The target was coenzyme Q-binding protein COQ10 from Gammaproteobacteria.

Target sequence: MTTHSIERMLPYHPEFIFDLVADVESYPDFLPFWRQARIHARDGNIYYTDQEIGVGIVQERFRTKTTLNYPTAIHVISSEGFFRGLYMRWGFEPAPGGGCRVKFTQSWKLRSFLKQQLLGLLIVENSHTVMNAFERRAHELYSTCGIQHDHPVPHY

Starting minibinder sequence: MRELKVRLPSGEVITLRELVERYKDRYKDPESKMLLKQIERVADLAEEGFDLEELAEFLKKIAESAKLVMGDVDFSVEIV

Co-folded model of the target and the binder:
């Protein structure tokens, strides 16, 4: 079991960041290595996904159960496909002075040692790459998709 | 005593680490960087004594991906 945690301060309300992270079907538009993501079932605050990640010709599929605790947390688990076990937690907390403290924790295990060593690079490097990509996407959407606030959250 | 190496189109045979060093500064995109990191990790595992036949099979998939993603990176895998 490998565990990684990162934290990032973003200058947008927790609800905005939560909605961005919860929109899993948009992940292939901006996250590196994501090839497909589809919600195939919903049950209240839970949705179930089929996802595909890869580099070049190598593609790995997995399913998730995603629990949405709006606007404070998103929990993701997977035990089918690529992952023997996956747990991810996103936390979204109001920050002092405005904005959002985003916390991301992931714990994962793949089905073989060799896969853990070679394909696990997609996951280890992914925590910072994913957070950077979400930050960049948040800036793009805030400036271009007409999400308007008369007084945007101040920078630190 | 056996080693995992790569053969370039020129016929030149080099180590995995020499391959990574040759290309590491030419590519900035996440997929290319990931493929080069995977090649480097294969080299680490080979030096640690893991099964060369299994590593070679993974490296062959990386070689196909490298040609697709990086264009001018073309190599075949050899156990010598």
């Amino acid at each position: 079991m490998t565990t990684h945690s990162i934290e990032r301060m973003l200058p947008y309300h927790p609800e905005f960041i939560f909605d961005l992270v919860a929109d899993v079907e948009s992940y292939p538009d901006f996250l590196p290595f994501w090839r497909q993501a589809r919600i195939h079932a919903r049950d209240g605050n839970i949705y179930y996904t089929d996802q595909e990640i890869g580099v070049g010709i190598v593609q790995e599929r997995f399913r998730t159960k995603t629990t949405l605790n709006y606007p404070t947390a998103i929990h993701v688990i997977s035990s089918e496909g690529f992952f023997r076990g996956l747990y991810m937690r996103w936390g979204f907390e109001p920050a002092p002075g405005g904005g959002c403290r985003v916390k991301f924790t992931q714990s994962w295990k793949l089905r073989s040692f060799l896969k853990q060593q070679l394909l696990g690079l997609l996951i280890v490097e992914n925590s910072h790459t994913v957070m950077n990509a979400f930050e960049r996407r948040a800036h793009e959407l805030y400036s271009t998709c007409g999400i308007q606030h008369d007084h945007p959250v101040p920078h630190y | 005593m056996r080693e995992l190496k790569v053969r370039l189109p020129s016929g030149e045979v080099i180590t995995l680490r020499e391959l990574v060093e040759r290309y590491k500064d030419r590519y900035k995109d996440p997929e290319s960087k990931m493929l080069l990191k995977q090649i480097e990790r294969v080299a680490d595992l080979a030096e640690e004594g893991f099964d060369l036949e299994e590593l070679a099979e993974f490296l062959k998939k990386i070689a196909e991906s490298a040609k697709l993603v990086m264009g001018d990176v073309d190599f075949s895998v050899e156990i010598v």

All structures and binding outcomes described here were predicted by a model, and none was measured experimentally.

## Variant 1: position 42

The binder swap p.Val42Ile left predicted affinity essentially unchanged. In helix 2, both valine and isoleucine rested against target Leu118, so the extra carbon apparently fitted without adding much. The starting design remained the incumbent, the best design so far.

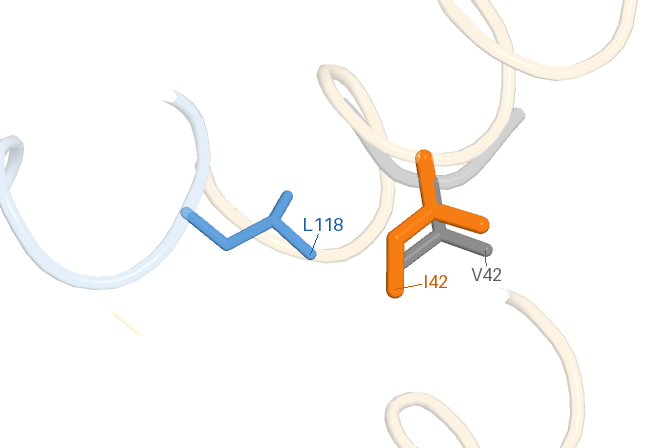
The p.Val42Ile swap beside target Leu118, with the old side chain gray, the new one orange and target residues blue. The close-ups each come from a single predicted structure, whose polar contacts are dashed; the text follows the consensus of the predictions, so the two can differ.

## Variant 2: position 41

Also in helix 2, p.Arg41Asn was predicted to weaken binding and was discarded. Arginine had hydrogen-bonded to the side chain and backbone of target Gln117 while lying against Leu118 and Leu121. Asparagine bonded only to the backbone of target Gln117 and Leu118, and binder Gln38 and Val42 lost their contacts. Arginine's long nonpolar stem probably mattered alongside its polar tip.

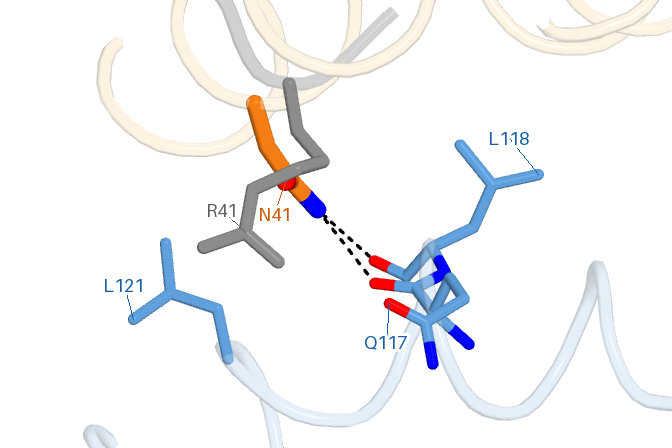
The p.Arg41Asn swap with target Gln117, Leu118 and Leu121.

## Variant 3: positions 31, 45 and 55

Together, p.Glu31Phe, p.Leu45Phe and p.Leu55Met came out far behind in the prediction. Binder Glu31 had contacted target Phe33 and Val55 and formed a salt bridge with Arg35. Binder Leu45 had met target Gln117 and Leu118, while Leu55 in helix 3 only grazed the target. The variant could not be placed reliably, leaving no new contacts to explain the loss.

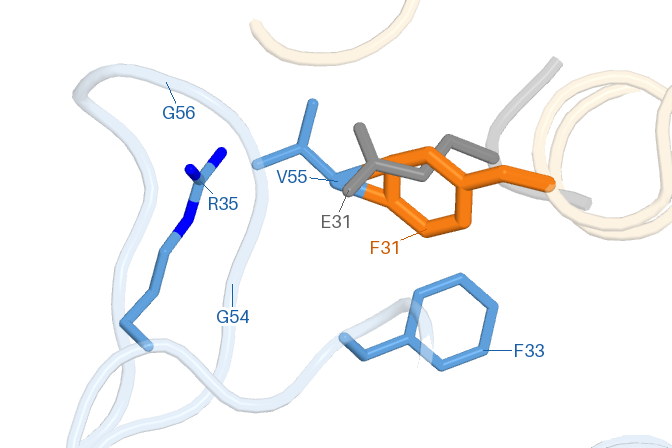
The p.Glu31Phe swap near target Phe33, Arg35 and Val55.

## Variant 4: positions 31, 34 and 42

With p.Glu31Ile, p.Met34Val and p.Val42Tyr, predicted affinity fell steeply. Binder Met34 had occupied a largely hydrophobic patch formed by target Phe33, Val55, Leu121, Leu122 and Glu125. Tyrosine may have crowded target Leu118, but the modelled complex was uncertain and no individual swap could be blamed.

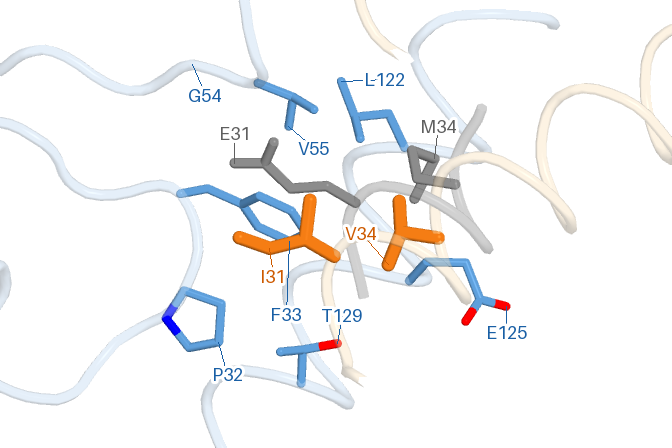
The p.Met34Val and p.Glu31Ile swaps near target Phe33, Val55 and Leu122.

## Variant 5: positions 30, 61 and 65

Combining p.Pro30Thr, p.Lys61Arg and p.Ser65Gln made the design far less likely to bind, by the model. Binder Pro30 had lain against target Pro32 and Phe33. In helix 3, Lys61 had brushed the target, and Ser65 had hydrogen-bonded to the backbone of target Val55 and Ile57. Glutamine was perhaps too long for that close approach, although no dependable arrangement emerged to confirm this.

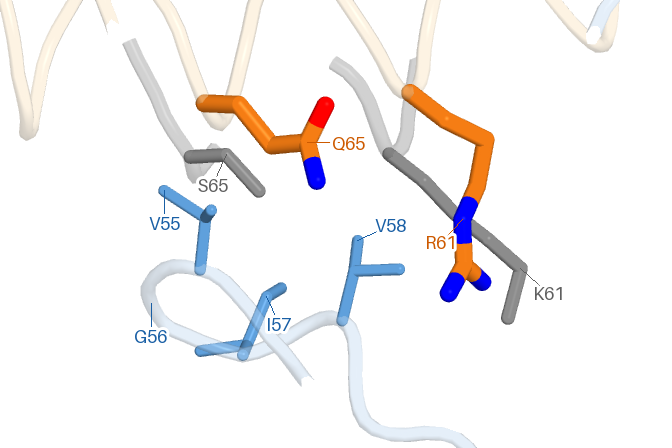
The p.Ser65Gln and p.Lys61Arg swaps along target Val55 to Val58.

## Variant 6: position 35

On its own, p.Leu35Arg was predicted to weaken binding greatly. This helix 2 leucine had contacted target Val55, and with arginine the model found no convincing placement. A charged group seemed poorly suited to this nonpolar contact.

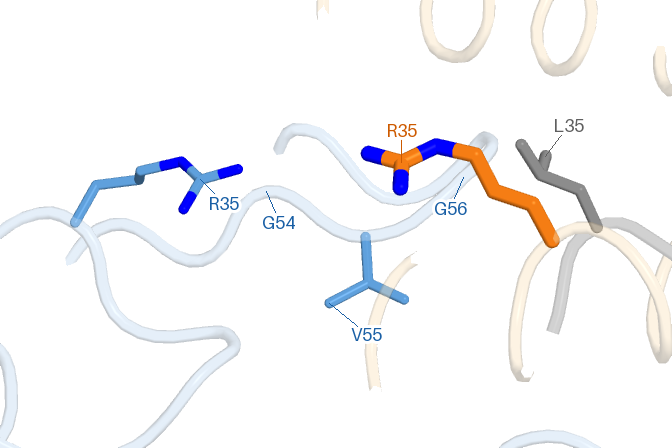
The p.Leu35Arg swap near target Arg35 and Val55.

## Variant 7: positions 37, 50 and 54

The aromatic swaps p.Lys37Tyr, p.Phe50Trp and p.Glu54Tyr lowered predicted affinity, so the starting design was still the incumbent. Binder Tyr37 exchanged lysine's salt bridge with target Glu125 for contact with Leu121. Binder Trp50 touched target Leu114 as well as Phe113, and binder Tyr54 stayed against that same leucine. The added bulk apparently did not offset the missing charge pair and the contacts lost by binder Gln38 and Val42.

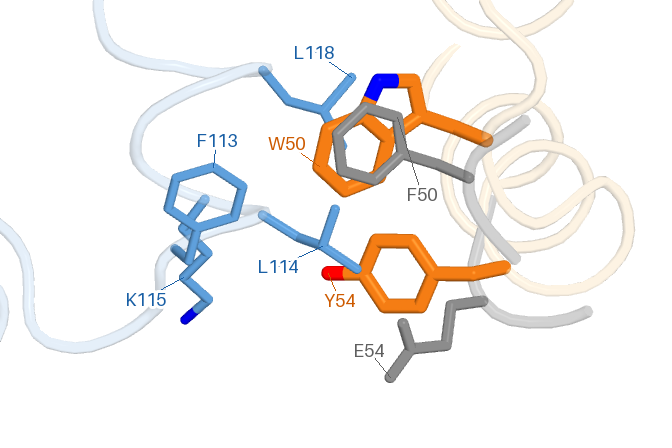
The p.Phe50Trp and p.Glu54Tyr swaps near target Phe113 and Leu114.

## Variant 8: position 38

The helix 2 swap p.Gln38Met was predicted to strengthen binding, and this variant became the incumbent. Glutamine had touched target Leu121 and hydrogen-bonded to the backbone of Leu118. Methionine gave up that bond but reached target Val55, Leu121 and Leu122, while binder Lys61 settled against target Ile57. A flexible nonpolar side chain probably suited these hydrophobic surroundings better than an amide.

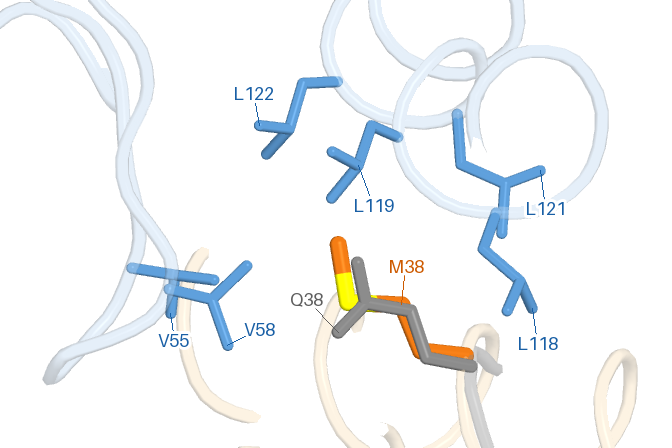
The p.Gln38Met swap among target Val55, Leu121 and Leu122.

## Variant 9: positions 31, 34 and 51

When p.Glu31Gln, p.Met34Val and p.Asp51Pro were added, predicted affinity rose sharply, and all three were carried forward with Met38. Binder Glu31 had already lost its salt bridge in the incumbent. Glutamine kept the contacts with target Phe33 and Val55 and added a hydrogen bond to the backbone of Pro32. Binder Val34 touched target Val55 and Glu125 in addition to Phe33, Leu121 and Leu122, which methionine had contacted in the incumbent. Loop position 51 made no lasting contact in either form.

Elsewhere, binder Lys33 gained a salt bridge with target Glu125 and binder Leu68 met target Gly56, while binder Lys37, Met38 and Glu54 lost some packing. This variant alone could not apportion the credit. It did show that Val34, also present in variant 4, was acceptable in different company.

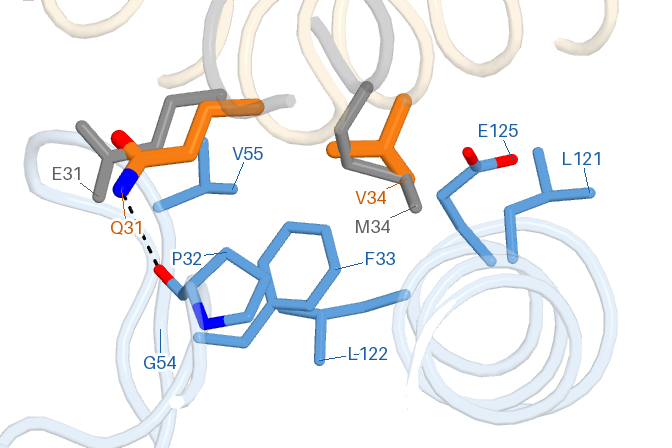
The p.Met34Val and p.Glu31Gln swaps with target Pro32, Phe33, Val55 and Glu125.

## Variant 10: position 50

The loop swap p.Phe50Met came out level with the new incumbent in the prediction and was not retained. Methionine covered target Phe113 and Leu114 as phenylalanine had, and binder Glu54 regained contact with that leucine. An aromatic ring therefore appeared dispensable here.

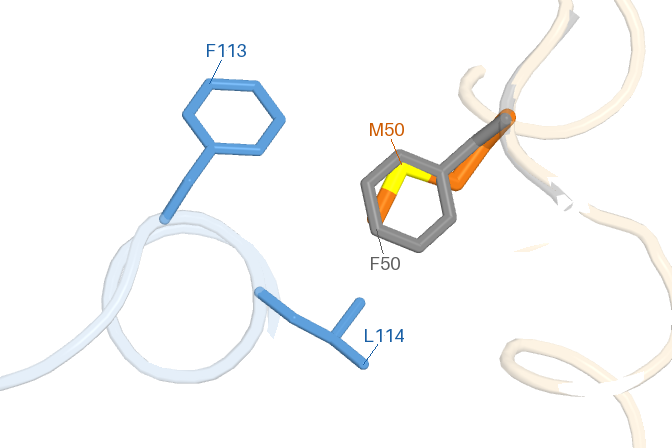
The p.Phe50Met swap beside target Phe113 and Leu114.

## Variant 11: position 31

After p.Gln31Met, predicted affinity hardly moved, and the incumbent stood. Methionine could not reproduce the hydrogen bond to target Pro32, but lay against that residue, Phe33 and Val55. Nonpolar contact may have compensated for the missing bond.

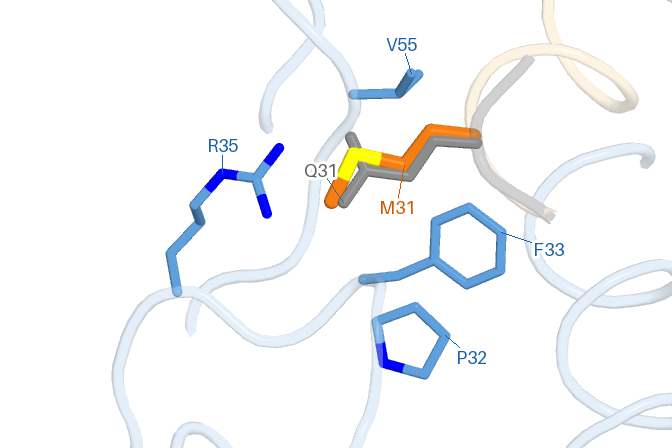
The p.Gln31Met swap with target Pro32, Phe33 and Val55.

## Variant 12: positions 31, 35 and 55

The combination of p.Gln31Leu, p.Leu35Trp and p.Leu55Trp fell far behind in the prediction. Binder Leu31 retained only target Phe33. Binder Trp35 reached target Leu122 as well as Val55, and binder Trp55 met target Ser112 and Leu114. However, binder Pro30 lost target Pro32, Phe33 and Thr129, suggesting that the new side chains had displaced the beginning of helix 2.

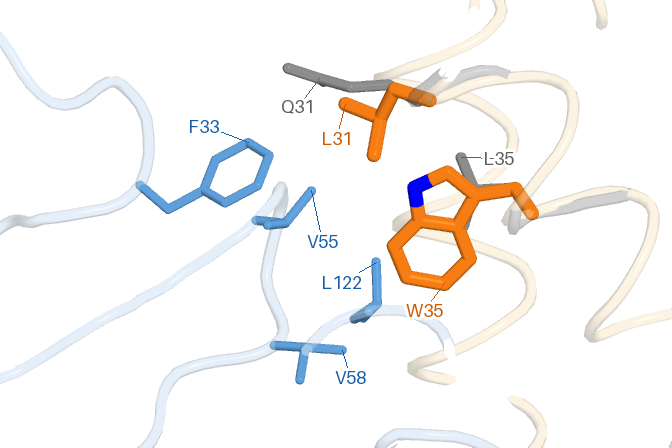
The p.Gln31Leu and p.Leu35Trp swaps near target Phe33, Val55 and Leu122, with the old binder superimposed on the new pose.

## Variant 13: positions 50, 69 and 72

A design carrying p.Phe50Met, p.Val69Ile and p.Asp72Glu was about as likely to bind as the incumbent, by the model, and was set aside. Binder Met50 kept target Phe113 but not Leu114. In helix 3, Ile69 rested on target Gly56, which valine had only skimmed, and loop position 72 still had no stable partner. These peripheral changes seemed either minor or mutually offsetting.

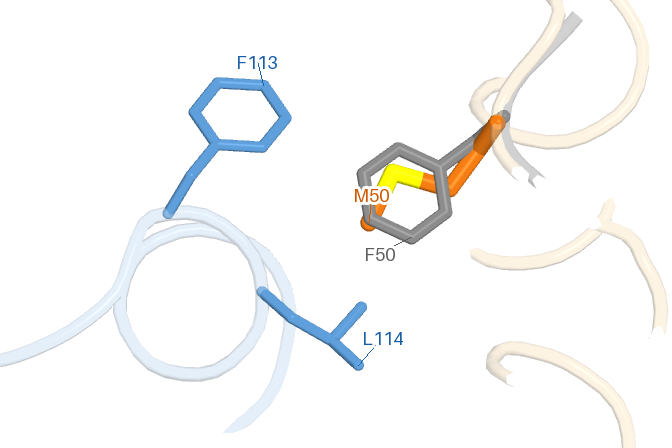
The p.Phe50Met swap with target Phe113 and Leu114.

## Variant 14: positions 33, 40 and 50

The swaps p.Lys33Arg, p.Glu40Asn and p.Phe50Met made no appreciable difference to predicted binding and were not adopted. Binder Arg33 preserved lysine's salt bridge with target Glu125, suggesting that either positive residue would serve. Binder position 40 had no consistent contact before or after, and Met50 this time kept only target Leu114.

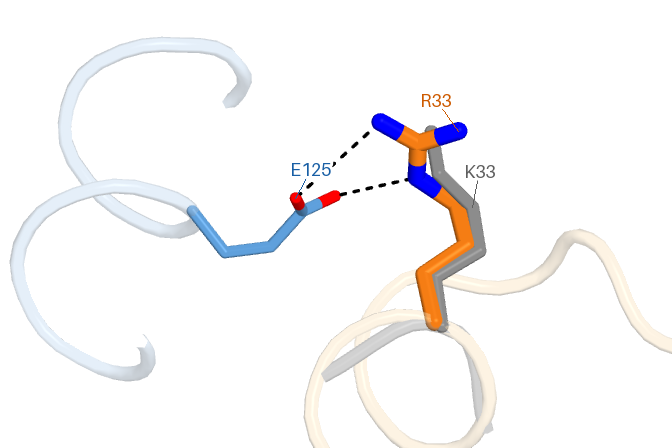
The p.Lys33Arg swap beside target Glu125.

## Variant 15: positions 30, 33 and 65

Jointly, p.Pro30Glu, p.Lys33Arg and p.Ser65Asn were predicted to weaken binding severely. Binder Glu30 gained a salt bridge with target Arg136 but left Pro32 and Phe33. Binder Asn65 merely touched target Val58, losing serine's hydrogen bonds to the backbone of Val55, Ile57 and Val58. Because binder Arg33 kept its salt bridge and had been tolerated before, the other two swaps were the likelier causes.

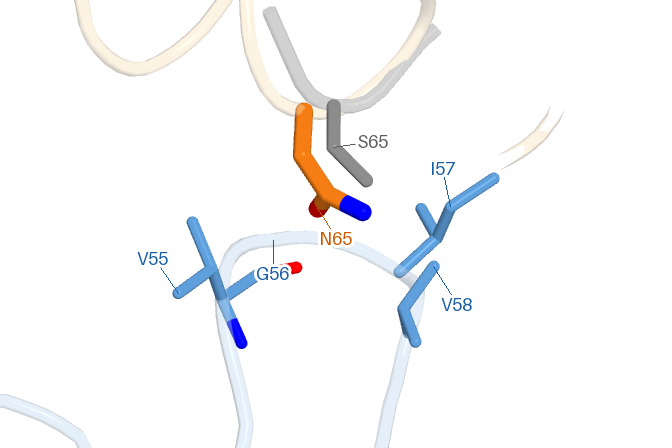
The p.Ser65Asn swap along target Val55 to Val58.

## Variant 16: positions 30, 34 and 38

With p.Pro30Glu, p.Val34Phe and p.Met38Leu, predicted affinity dropped far below the incumbent's. Binder Glu30 lost target Phe33, and binder Phe34, Leu38 and Arg41 all lost target Leu121. The salt bridge from binder Lys33 also disappeared. The larger ring at position 34 may have shifted helix 2, although its effect was not isolated.

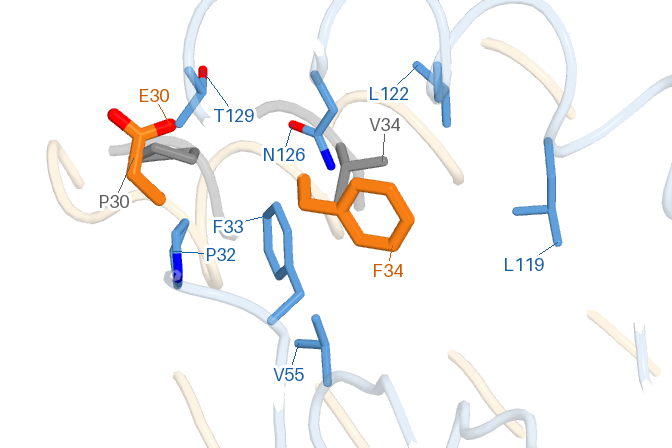
The p.Val34Phe and p.Pro30Glu swaps near target Pro32, Phe33, Leu122 and Thr129.

## Variant 17: position 31

The reversion p.Gln31Glu came out behind in the prediction. Glutamate still touched target Phe33 and Val55 but, lacking an amide donor, could not hydrogen-bond to the Pro32 carbonyl. Binder Arg41 also lost its backbone bond to target Gln117 and its contact with Leu121. This supported a contribution from Gln31 in variant 9. Since methionine had been tolerated without the Pro32 bond, the penalty probably reflected placing a charge against nonpolar residues.

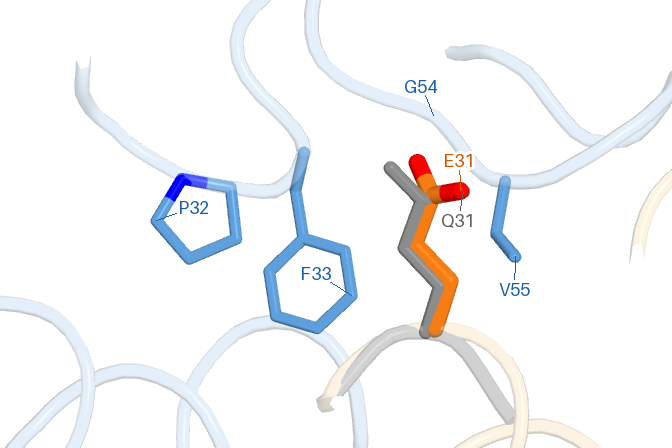
The p.Gln31Glu swap with target Pro32, Phe33 and Val55.

## Variant 18: position 35

The swap p.Leu35Glu left the design much less likely to bind, by the model. Leucine had rested on target Val55, whereas the glutamate variant yielded no trustworthy complex. Taken with variant 6, this suggested that the position tolerated neither sign of charge.

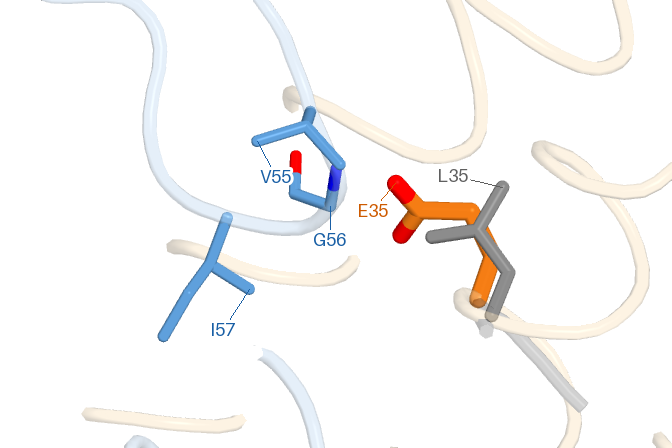
The p.Leu35Glu swap near target Val55, Gly56 and Ile57.

## The resulting design and the target's preferences

The best design overall was variant 9, which carried p.Glu31Gln, p.Met34Val, p.Gln38Met and p.Asp51Pro. It finished far ahead of the starting design in the prediction, with a confidently modelled interface.

Final sequence: MRELKVRLPSGEVITLRELVERYKDRYKDPQSKVLLKMIERVADLAEEGFPLEELAEFLKKIAESAKLVMGDVDFSVEIV

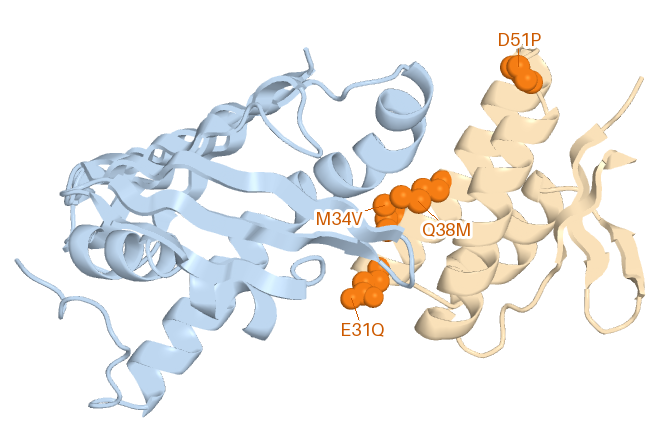
The final complex, with the target pale blue, the binder pale orange and side chains that differ from the start as orange spheres.

The predictions favored a nonpolar face on binder helix 2, with Val34, Leu35, Met38, Val42 and Leu45 covering target Phe33, Val55 and the leucine-rich stretch from Leu118 to Leu122. Methionine at position 38 was the only swap to improve on an incumbent by itself. Binder position 31 did best with uncharged, flexible glutamine or methionine, while position 42 accepted valine or isoleucine and position 50 phenylalanine or methionine.

Around this core, the favored designs kept binder Pro30 against target Pro32 and Phe33, a long Arg41 bonded to target Gln117, and positive residues at positions 33 and 37 facing target Glu125. On helix 3, they kept a small Ser65 bonded to the target backbone around Ile57. The predictions disfavored charge at binder position 35, glutamate at 31 and shortening Arg41 to asparagine. Replacing Pro30, enlarging Ser65 and adding aromatic bulk along helix 2 also appeared unfavorable, although that evidence came only from combined swaps.